User: The target is ribonuclease H from Pandoravirus, with the sequence: MATAGTRQTRTKRRWYAVRAGRQVGVFESWDEARASVAGHPGAAYRRFDDAESARAYVEGGRGTLTAPGTNVPLRVYVTVAPRVGVGAFRYGVYWGPGDPRNEAKALPGARQSERRAGLYAMERAVRAVAADRWVGPVEVCSDCSVAMVWARDYMPTWKANGWVTARGTEPVDVDILRALARAIDRASADVRFAYRLRADRSESLDAARHLASKKSAGGAAAPRMLAAGTSARSLSSS

The starting minibinder is: MISFYKNDKLIKTFDSSDDLYLFLKKEYRKQAKKNGEPYDEEGMGEFVASYEKFLADGSPDIKIEFN

Computed backbone of the complex, before any changes:
């Protein structure tokens, strides 16, 4: 019974960590946690046998909860791997260690650019937030500056003006931008984009870069990620 | 923390990459205005990307330190 001398078995004390819900936080009462998550779109919660693990889940590993009702944003890290040769750009969407939502793939389709891959990965991240029915603040963090500038600073203007750039033309990659804007509109979450520098050495961002640089293992079970509707279109001529 | 130097003189520090981004946005606006150019989306993206490359290459006039 090291360090957990006061916590003997998993049947004694339970902590319910709510990462997204009506009230974010750690509860010892299932009734309180259920009130926060039941029927709440995008609810995310988990049961723990110790309070520190529960707090870490709420804080995303930081372990601090300073004020009741304070929402810690859900963070997802999106990056584009450096391109080698003339092949497809690869992107990574990183949620945390071992998260089944982690994604690393080649950008589908014939049109290839770093910006397009970054925007596509952002759309993938927001769709996953919506699929989980997360409610609360979400930060989509990325070091792909060319995509970040467009998603963060210009896409809202374009959505409002009918998708016309300052030069009077339709934005390049407007198809991805419309999909991203629609994904944000359909999400119950408060989605924000958080810029990260290429030289940033944070653990999560480096993990996202590593993920994006790896090819999917041949035996890895990720066939859903290659849903037929997207892959057949662009590579039929190869 | 990010420390920005020009000619070996500390000019500014930023608590986060996001604060640096907001600074770069302002600098792009100043440059576009000074040059009589429209403030536009491709120019902003290129400015940020060029600035990051410029910083990574270690310009004699400008340095950024990351902590």
């Amino acid at each position: 019974m090291a360090t957990a001398g006061t916590r003997q078995t998993r049947t004694k004390r339970r902590w319910y960590a709510v990462r997204a819900g009506r009230q974010v936080g750690v509860f010892e009462s299932w009734d309180e946690a259920r009130a926060s998550v039941a029927g709440h779109p995008g609810a995310a919660y988990r049961r723990f046998d110790d309070a520190e693990s529960a707090r870490a889940y709420v804080e995303g590993g930081r372990g601090t909860l300073t004020a009741p009702g304070t929402n810690v944003p859900l963070r997802v890290y999106v990056t584009v791997a450096p391109r080698v040769g003339v092949g497809a750009f690869r992107y990574g969407v990183y949620w945390g260690p071992g998260d089944p939502r982690n994604e690393a793939k080649a950008l589908p389709g014939a049109r290839q650019s770093e910006r397009r891959a970054g925007l596509y990965a952002m759309e993938r991240a927001v769709r996953a937030v919506a699929a989980d029915r997360w409610v609360g603040p979400v930060e989509v963090c990325s070091d792909c500056s060319v995509a970040m500038v467009w998603a963060r600073d210009y896409m809202p203007t374009w959505k409002a003006n009918g998708w016309v750039t300052a030069r009077g033309t339709e934005p390049v990659d407007v198809d991805i931008l419309r999909a991203l804007a629609r994904a944000i509109d359909r999400a119950s979450a408060d989605v924000r984009f958080a810029y990260r520098l290429r030289a940033d050495r944070s653990e999560s961002l480096d993990a996202a870069r590593h993920l994006a640089s790896k090819k999917s293992a041949g035996g890895a079970a990720a066939p859903r990620m290659l849903a037929a509707g997207t892959s057949a279109r662009s590579l039929s001529s190869s | 923390m990010i420390s920005f130097y020009k000619n070996d003189k500390l000019i500014k520090t930023f608590d986060s990459s996001d604060d640096l981004y907001l600074f770069l946005k302002k600098e792009y606006r100043k440059q576009a205005k000074k040059n009589g150019e429209p403030y536009d989306e491709e120019g902003m993206g290129e400015f940020v990307a060029s600035y990051e490359k410029f910083l990574a290459d270690g310009s004699p006039d400008i340095k950024i330190e990351f902590n």

Advisor: The structures and effects discussed here all come from a computational model, and none has been measured.

User: What happens on changing the binder's glutamate 41 to lysine?

Advisor: Glu41, in the second helix, rests against the target's Tyr154, Trp158 and Thr165, and hydrogen-bonds to Trp150, Trp158 and the backbone of Ala166. The edit is predicted to be severely damaging. The model finds no reliable bound arrangement, probably because lysine's side chain cannot accept hydrogen bonds as a carboxylate does.

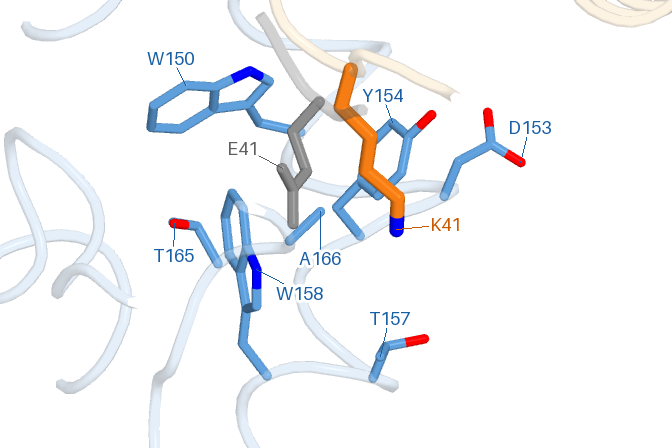
Glutamate 41 to lysine, overlaid on the earlier pose near target Trp158 and Ala166, with the old side chain gray, the new one orange and target residues blue. These views use one predicted model apiece and draw its polar contacts as dashes; the description keeps to bonds found in a majority of the models.

User: And alanine 56 to glycine?

Advisor: Ala56, further along that helix, makes no consistent contact with the target. Even so, the edit is predicted to impair binding, and the placement becomes uncertain. Contacts don't explain this, though glycine's flexibility may weaken the helix.

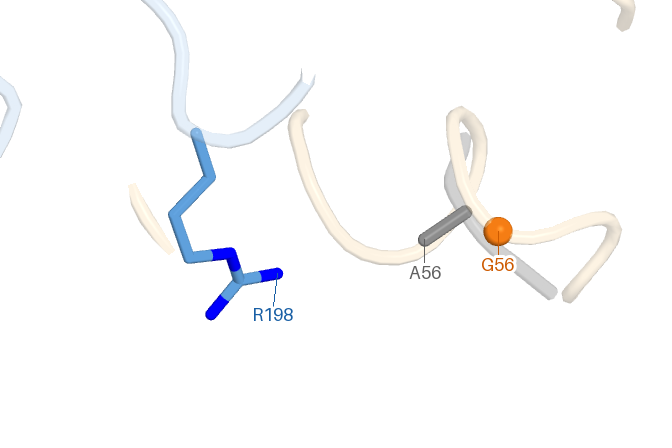
Alanine 56 to glycine, overlaid on the earlier pose beside target Arg198.

User: What about glutamate 52 to lysine?

Advisor: Glu52, also in the second helix, hydrogen-bonds to the target's Tyr195 and lies against both it and Leu197. Lysine is predicted to impair binding greatly, leaving no dependable pose. It likely forfeits the hydrogen bond while bringing positive charge near the target's Arg196 and Arg198.

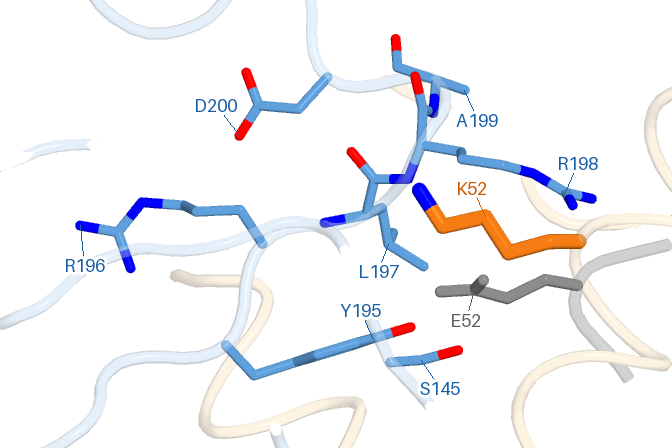
Glutamate 52 to lysine, overlaid on the earlier pose near target Tyr195, Leu197 and Arg198.

User: How does leucine 22 to aspartate fare?

Advisor: Leu22, in the first helix, has no lasting target contact. The edit is predicted to be tolerated, with essentially no change. Asp22 forms a salt bridge with the target's Arg152, but an exposed ion pair may gain little over contact with water. The starting sequence remains the working design.

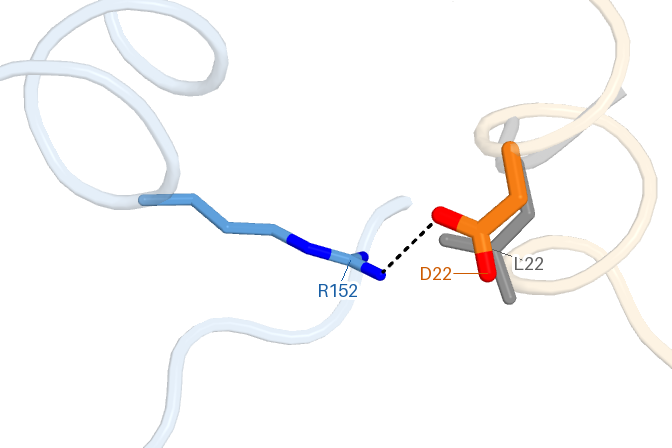
Leucine 22 to aspartate, with target Arg152.

User: Suppose leucine 22 to serine is paired with glutamate 41 to lysine?

Advisor: Leu22 is free of the target, while Glu41 hydrogen-bonds to its Trp150, Trp158 and Ala166. This design is predicted to be very damaging and has no trustworthy pose. Lys41 did as much alone, so little can be learned about the serine.

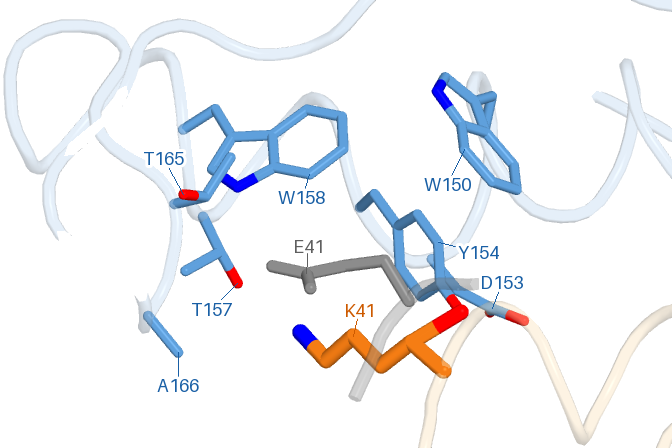
Glutamate 41 to lysine, with target Trp150, Tyr154 and Trp158.

User: What does glycine 45 to alanine do?

Advisor: Gly45, in the second helix, only grazes the target's Val146 and Val149. Alanine is predicted to improve binding, and this becomes the working design. Ala45 brushes the target's Val149 and Trp150. The binder's Glu42 gains a salt bridge with target Arg115, while its Glu41 loses a backbone hydrogen bond to target Trp150. The methyl group probably steadies the helix and suits the nonpolar surface opposite.

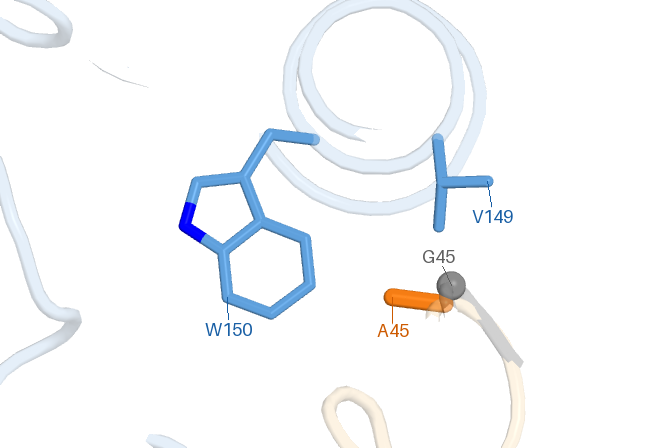
Glycine 45 to alanine, with target Val149 and Trp150.

User: How about serine 17 to proline together with alanine 49 to aspartate?

Advisor: Ser17, early in the first helix, leans on the target's Tyr195, and Ala49, in the second, just reaches its Ser145. The pair is predicted to be advantageous, and both edits enter the working design.

Pro17 touches the target's Tyr195 and Leu197. Asp49 meets target Val146 and forms a salt bridge with Arg198, although it also sits near the like-charged Glu114. Target Val149 now contacts the binder's Ala45 in place of Met44. Proline suits the start of a helix and aspartate suits a nearby arginine, but their contributions cannot be separated.

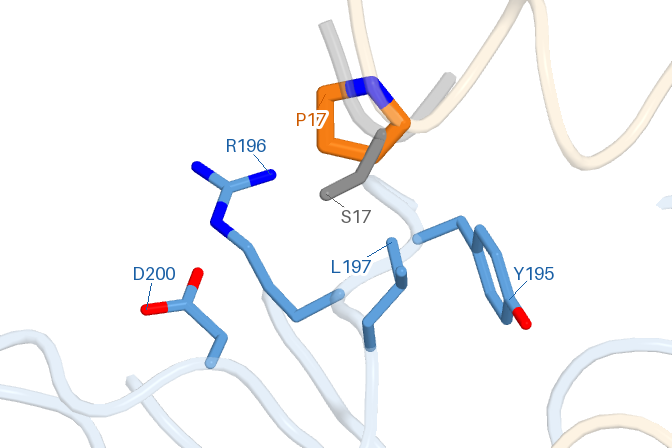
Serine 17 to proline, with target Tyr195 and Leu197.

User: What comes of tyrosine 21 to isoleucine?

Advisor: Tyr21, in the first helix, spreads across the target's Val149, Arg152, Asp153 and Tyr195, hydrogen-bonding to Asp153. Isoleucine is predicted to improve binding and joins the working design.

The binder shifts, setting Ile21 against the target's Tyr195 and Leu197. The binder's Asp18 settles on target Arg152 and Tyr195, hydrogen-bonding to the latter's backbone, while its Glu52 lets go of that tyrosine. A smaller hydrophobic side chain may let this helix seat better, outweighing the lost contacts.

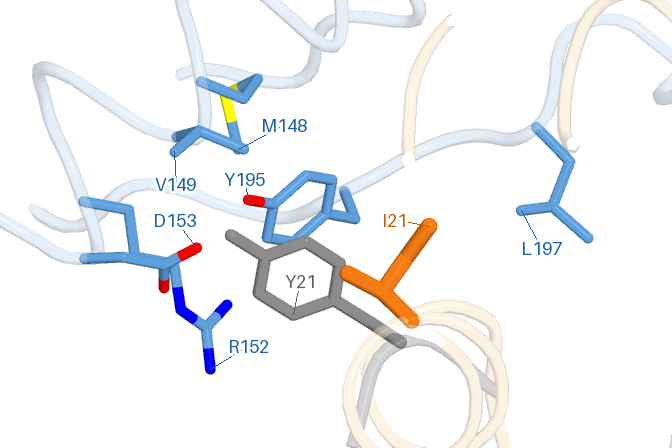
Tyrosine 21 to isoleucine, with target Asp153, Tyr195 and Leu197.

User: And alanine 56 to lysine with phenylalanine 66 to leucine?

Advisor: In the working design, Ala56 now touches the target's Arg198 and Ala199. Phe66, in the third strand, covers its Leu197, Ala199 and Asp200. The combination is predicted to be damaging. Both new residues keep those partners, but the pose moves, and the binder's Asp18, Ile21 and Lys25 each lose a packing contact. Either lysine's charge near target Arg198 or leucine's smaller surface could be responsible.

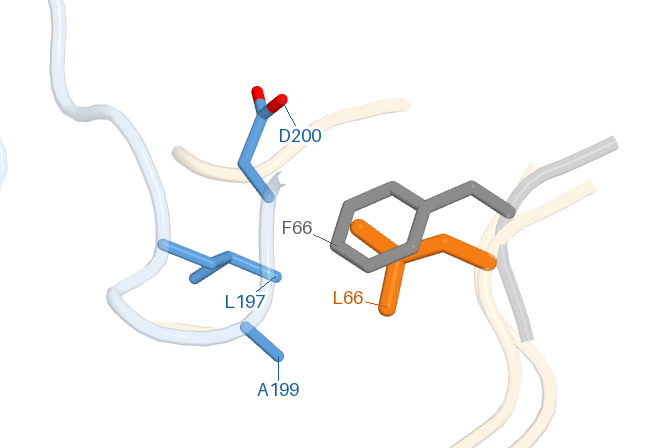
Phenylalanine 66 to leucine, with target Leu197, Ala199 and Asp200.

User: What if the edit is lysine 25 to phenylalanine?

Advisor: Lys25, in the first helix, lies against the target's Asp153 in a salt bridge. The model predicts that the edit impairs binding. Phe25 touches target Val149 and Asp153, but the binder shifts, with its Ile21 leaving target Leu197 and its Ile64 leaving Ala199. An uncharged ring is probably a poor partner for the aspartate.

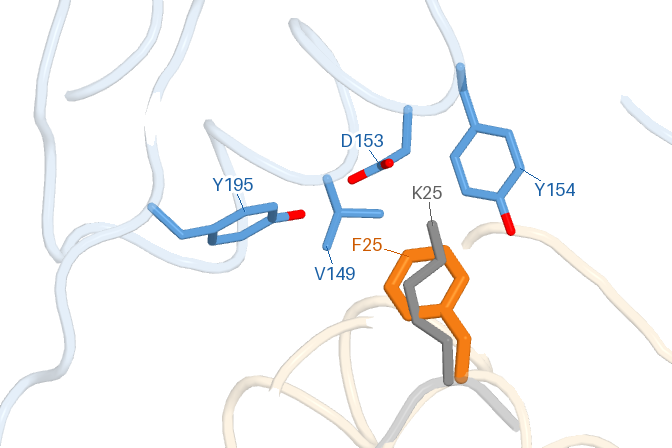
Lysine 25 to phenylalanine, with target Val149 and Asp153.

User: How does methionine 44 to arginine turn out?

Advisor: Met44, in the second helix, rests on the target's Tyr154. Arginine is predicted to be highly damaging, with no well-defined complex. The spot seems to need a nonpolar side chain, and a bulky charged group would be costly to bury there.

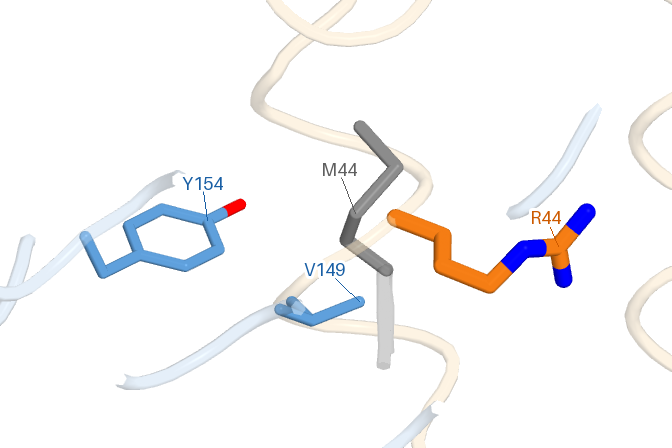
Methionine 44 to arginine, with target Val149 and Tyr154.

User: What about alanine 56 to glutamate?

Advisor: Ala56 sits against the target's Arg198 and Ala199. A large impairment of binding is predicted. Glu56 gains a salt bridge with target Arg201 but loses Ala199, and the pose shifts. Three links from binder to target disappear: Ile21 with Leu197, Tyr39 with Tyr154, and Lys53 with Glu114. The longer side chain may pull the binder out of position.

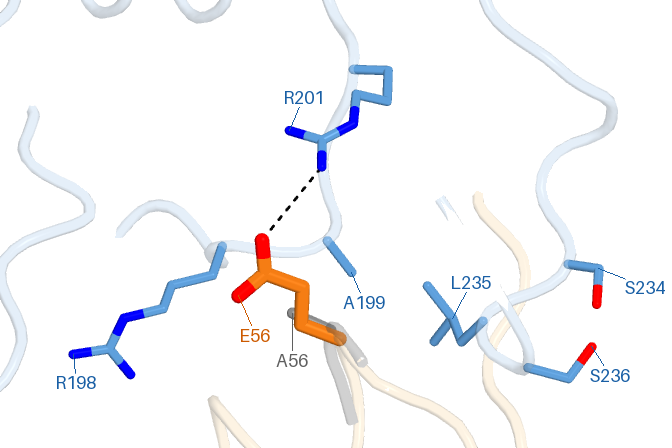
Alanine 56 to glutamate, with target Arg198, Ala199 and Arg201.

User: And lysine 25 to phenylalanine plus proline 38 to glutamate?

Advisor: Lys25 pairs with the target's Asp153, while Pro38, in the loop before the second helix, has no regular target contact. Together the edits are predicted to impair binding severely, and no convincing pose emerges. The drop exceeds that for Phe25 alone, hinting that proline helps shape the loop, though Glu38 is not seen on its own.

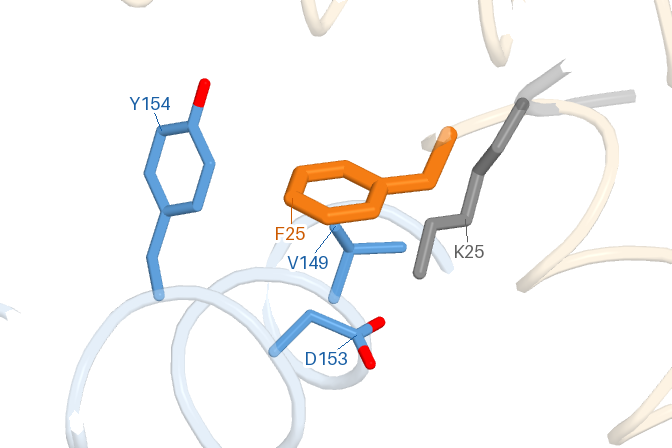
Lysine 25 to phenylalanine, with target Val149, Asp153 and Tyr154.

User: What does glutamate 41 to lysine do in the current working design?

Advisor: Here Glu41 nestles among the target's Trp150, Tyr154, Trp158, Thr165 and Ala166, hydrogen-bonding to Trp158 and the Ala166 backbone. The edit is again predicted to be strongly damaging. The binder has no reliable placement, suggesting that the gains elsewhere cannot replace this anchor.

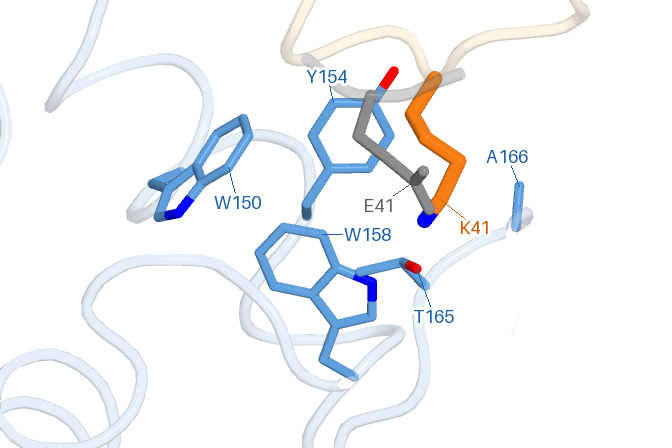
Glutamate 41 to lysine, overlaid on the earlier pose near target Tyr154, Trp158 and Ala166.

User: How about methionine 44 to valine?

Advisor: Met44's partner is the target's Tyr154. Valine is predicted to impair binding sharply. It makes no consistent contact, and as the pose shifts, the binder's Tyr39, Val48 and Ala56 lose target Tyr154, Val149 and Ala199, respectively. Being nonpolar is apparently not enough, since valine lacks methionine's reach and suits a helix less well.

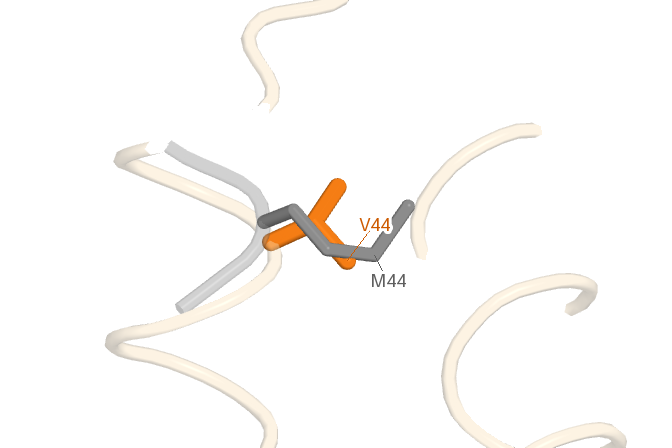
Methionine 44 to valine, with the old binder overlaid on the new pose and no target residue near enough to draw.

User: What happens with lysine 25 to phenylalanine and alanine 56 to glutamate together?

Advisor: Lys25 holds the target's Asp153, and Ala56 meets its Arg198 and Ala199. The design is predicted to be very damaging, and its pose is unresolved. Each edit is unfavorable alone, and together they probably disturb the seating of both helices.

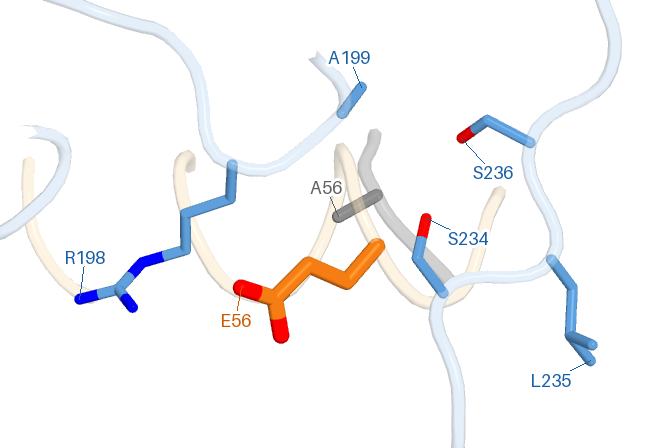
Alanine 56 to glutamate, overlaid on the earlier pose near target Arg198 and Ala199.

User: And glutamate 52 to arginine?

Advisor: Glu52 now lies along the target's Leu197 and Arg198, hydrogen-bonding to the Arg198 backbone. Arginine is predicted to impair binding greatly, leaving no credible pose. Like lysine earlier, it probably fails to accept a hydrogen bond and is repelled by this arginine-rich loop.

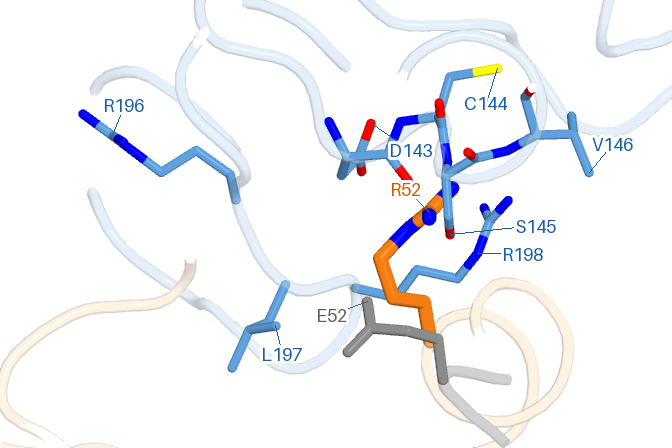
Glutamate 52 to arginine, overlaid on the earlier pose near target Arg196, Leu197 and Arg198.

User: Which design is best overall?

Advisor: The working design, which carries serine 17 to proline, tyrosine 21 to isoleucine, glycine 45 to alanine and alanine 49 to aspartate. It is predicted to bind far better than the start, with a confidently modelled interface.

Its sequence is: MISFYKNDKLIKTFDSPDDLILFLKKEYRKQAKKNGEPYDEEGMAEFVDSYEKFLADGSPDIKIEFN

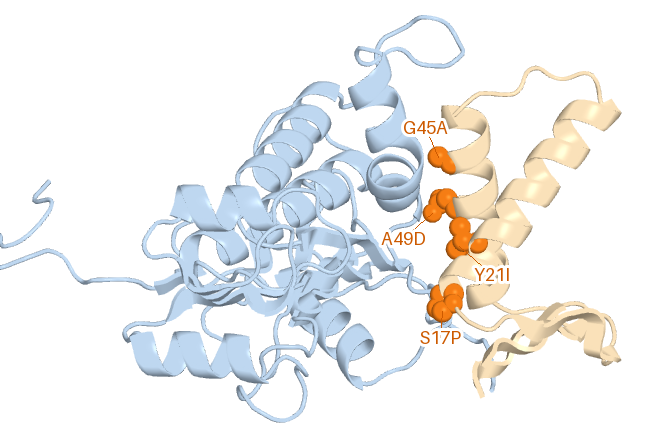
The final complex, with the target pale blue, the binder pale orange and side chains that differ from the start as orange spheres.

User: So what does this target want from a binder?

Advisor: The predictions favor two glutamate anchors on the binder: Glu41, hydrogen-bonded to the target's Trp158 and Ala166, and Glu52, at the backbone of its Arg198. They also favor the binder's Lys25 opposite target Asp153, and a long, flexible, nonpolar Met44 against target Tyr154.

Compact side chains are preferred elsewhere, with the binder's Ile21 on target Tyr195 and Leu197, Ala45 on Val149 and Trp150, and Ala56 on Arg198 and Ala199. The binder's Pro17 and Asp49 are supported only as a pair. Its Phe66 is reasonable to keep over target Leu197, though it is never changed alone.

The predictions argue against positive charge at binder positions 41 and 52, arginine or valine at 44, phenylalanine at 25, glycine at 45 or 56, and glutamate at 56. A new salt bridge does not by itself earn a better prediction, especially when it displaces contacts already in place.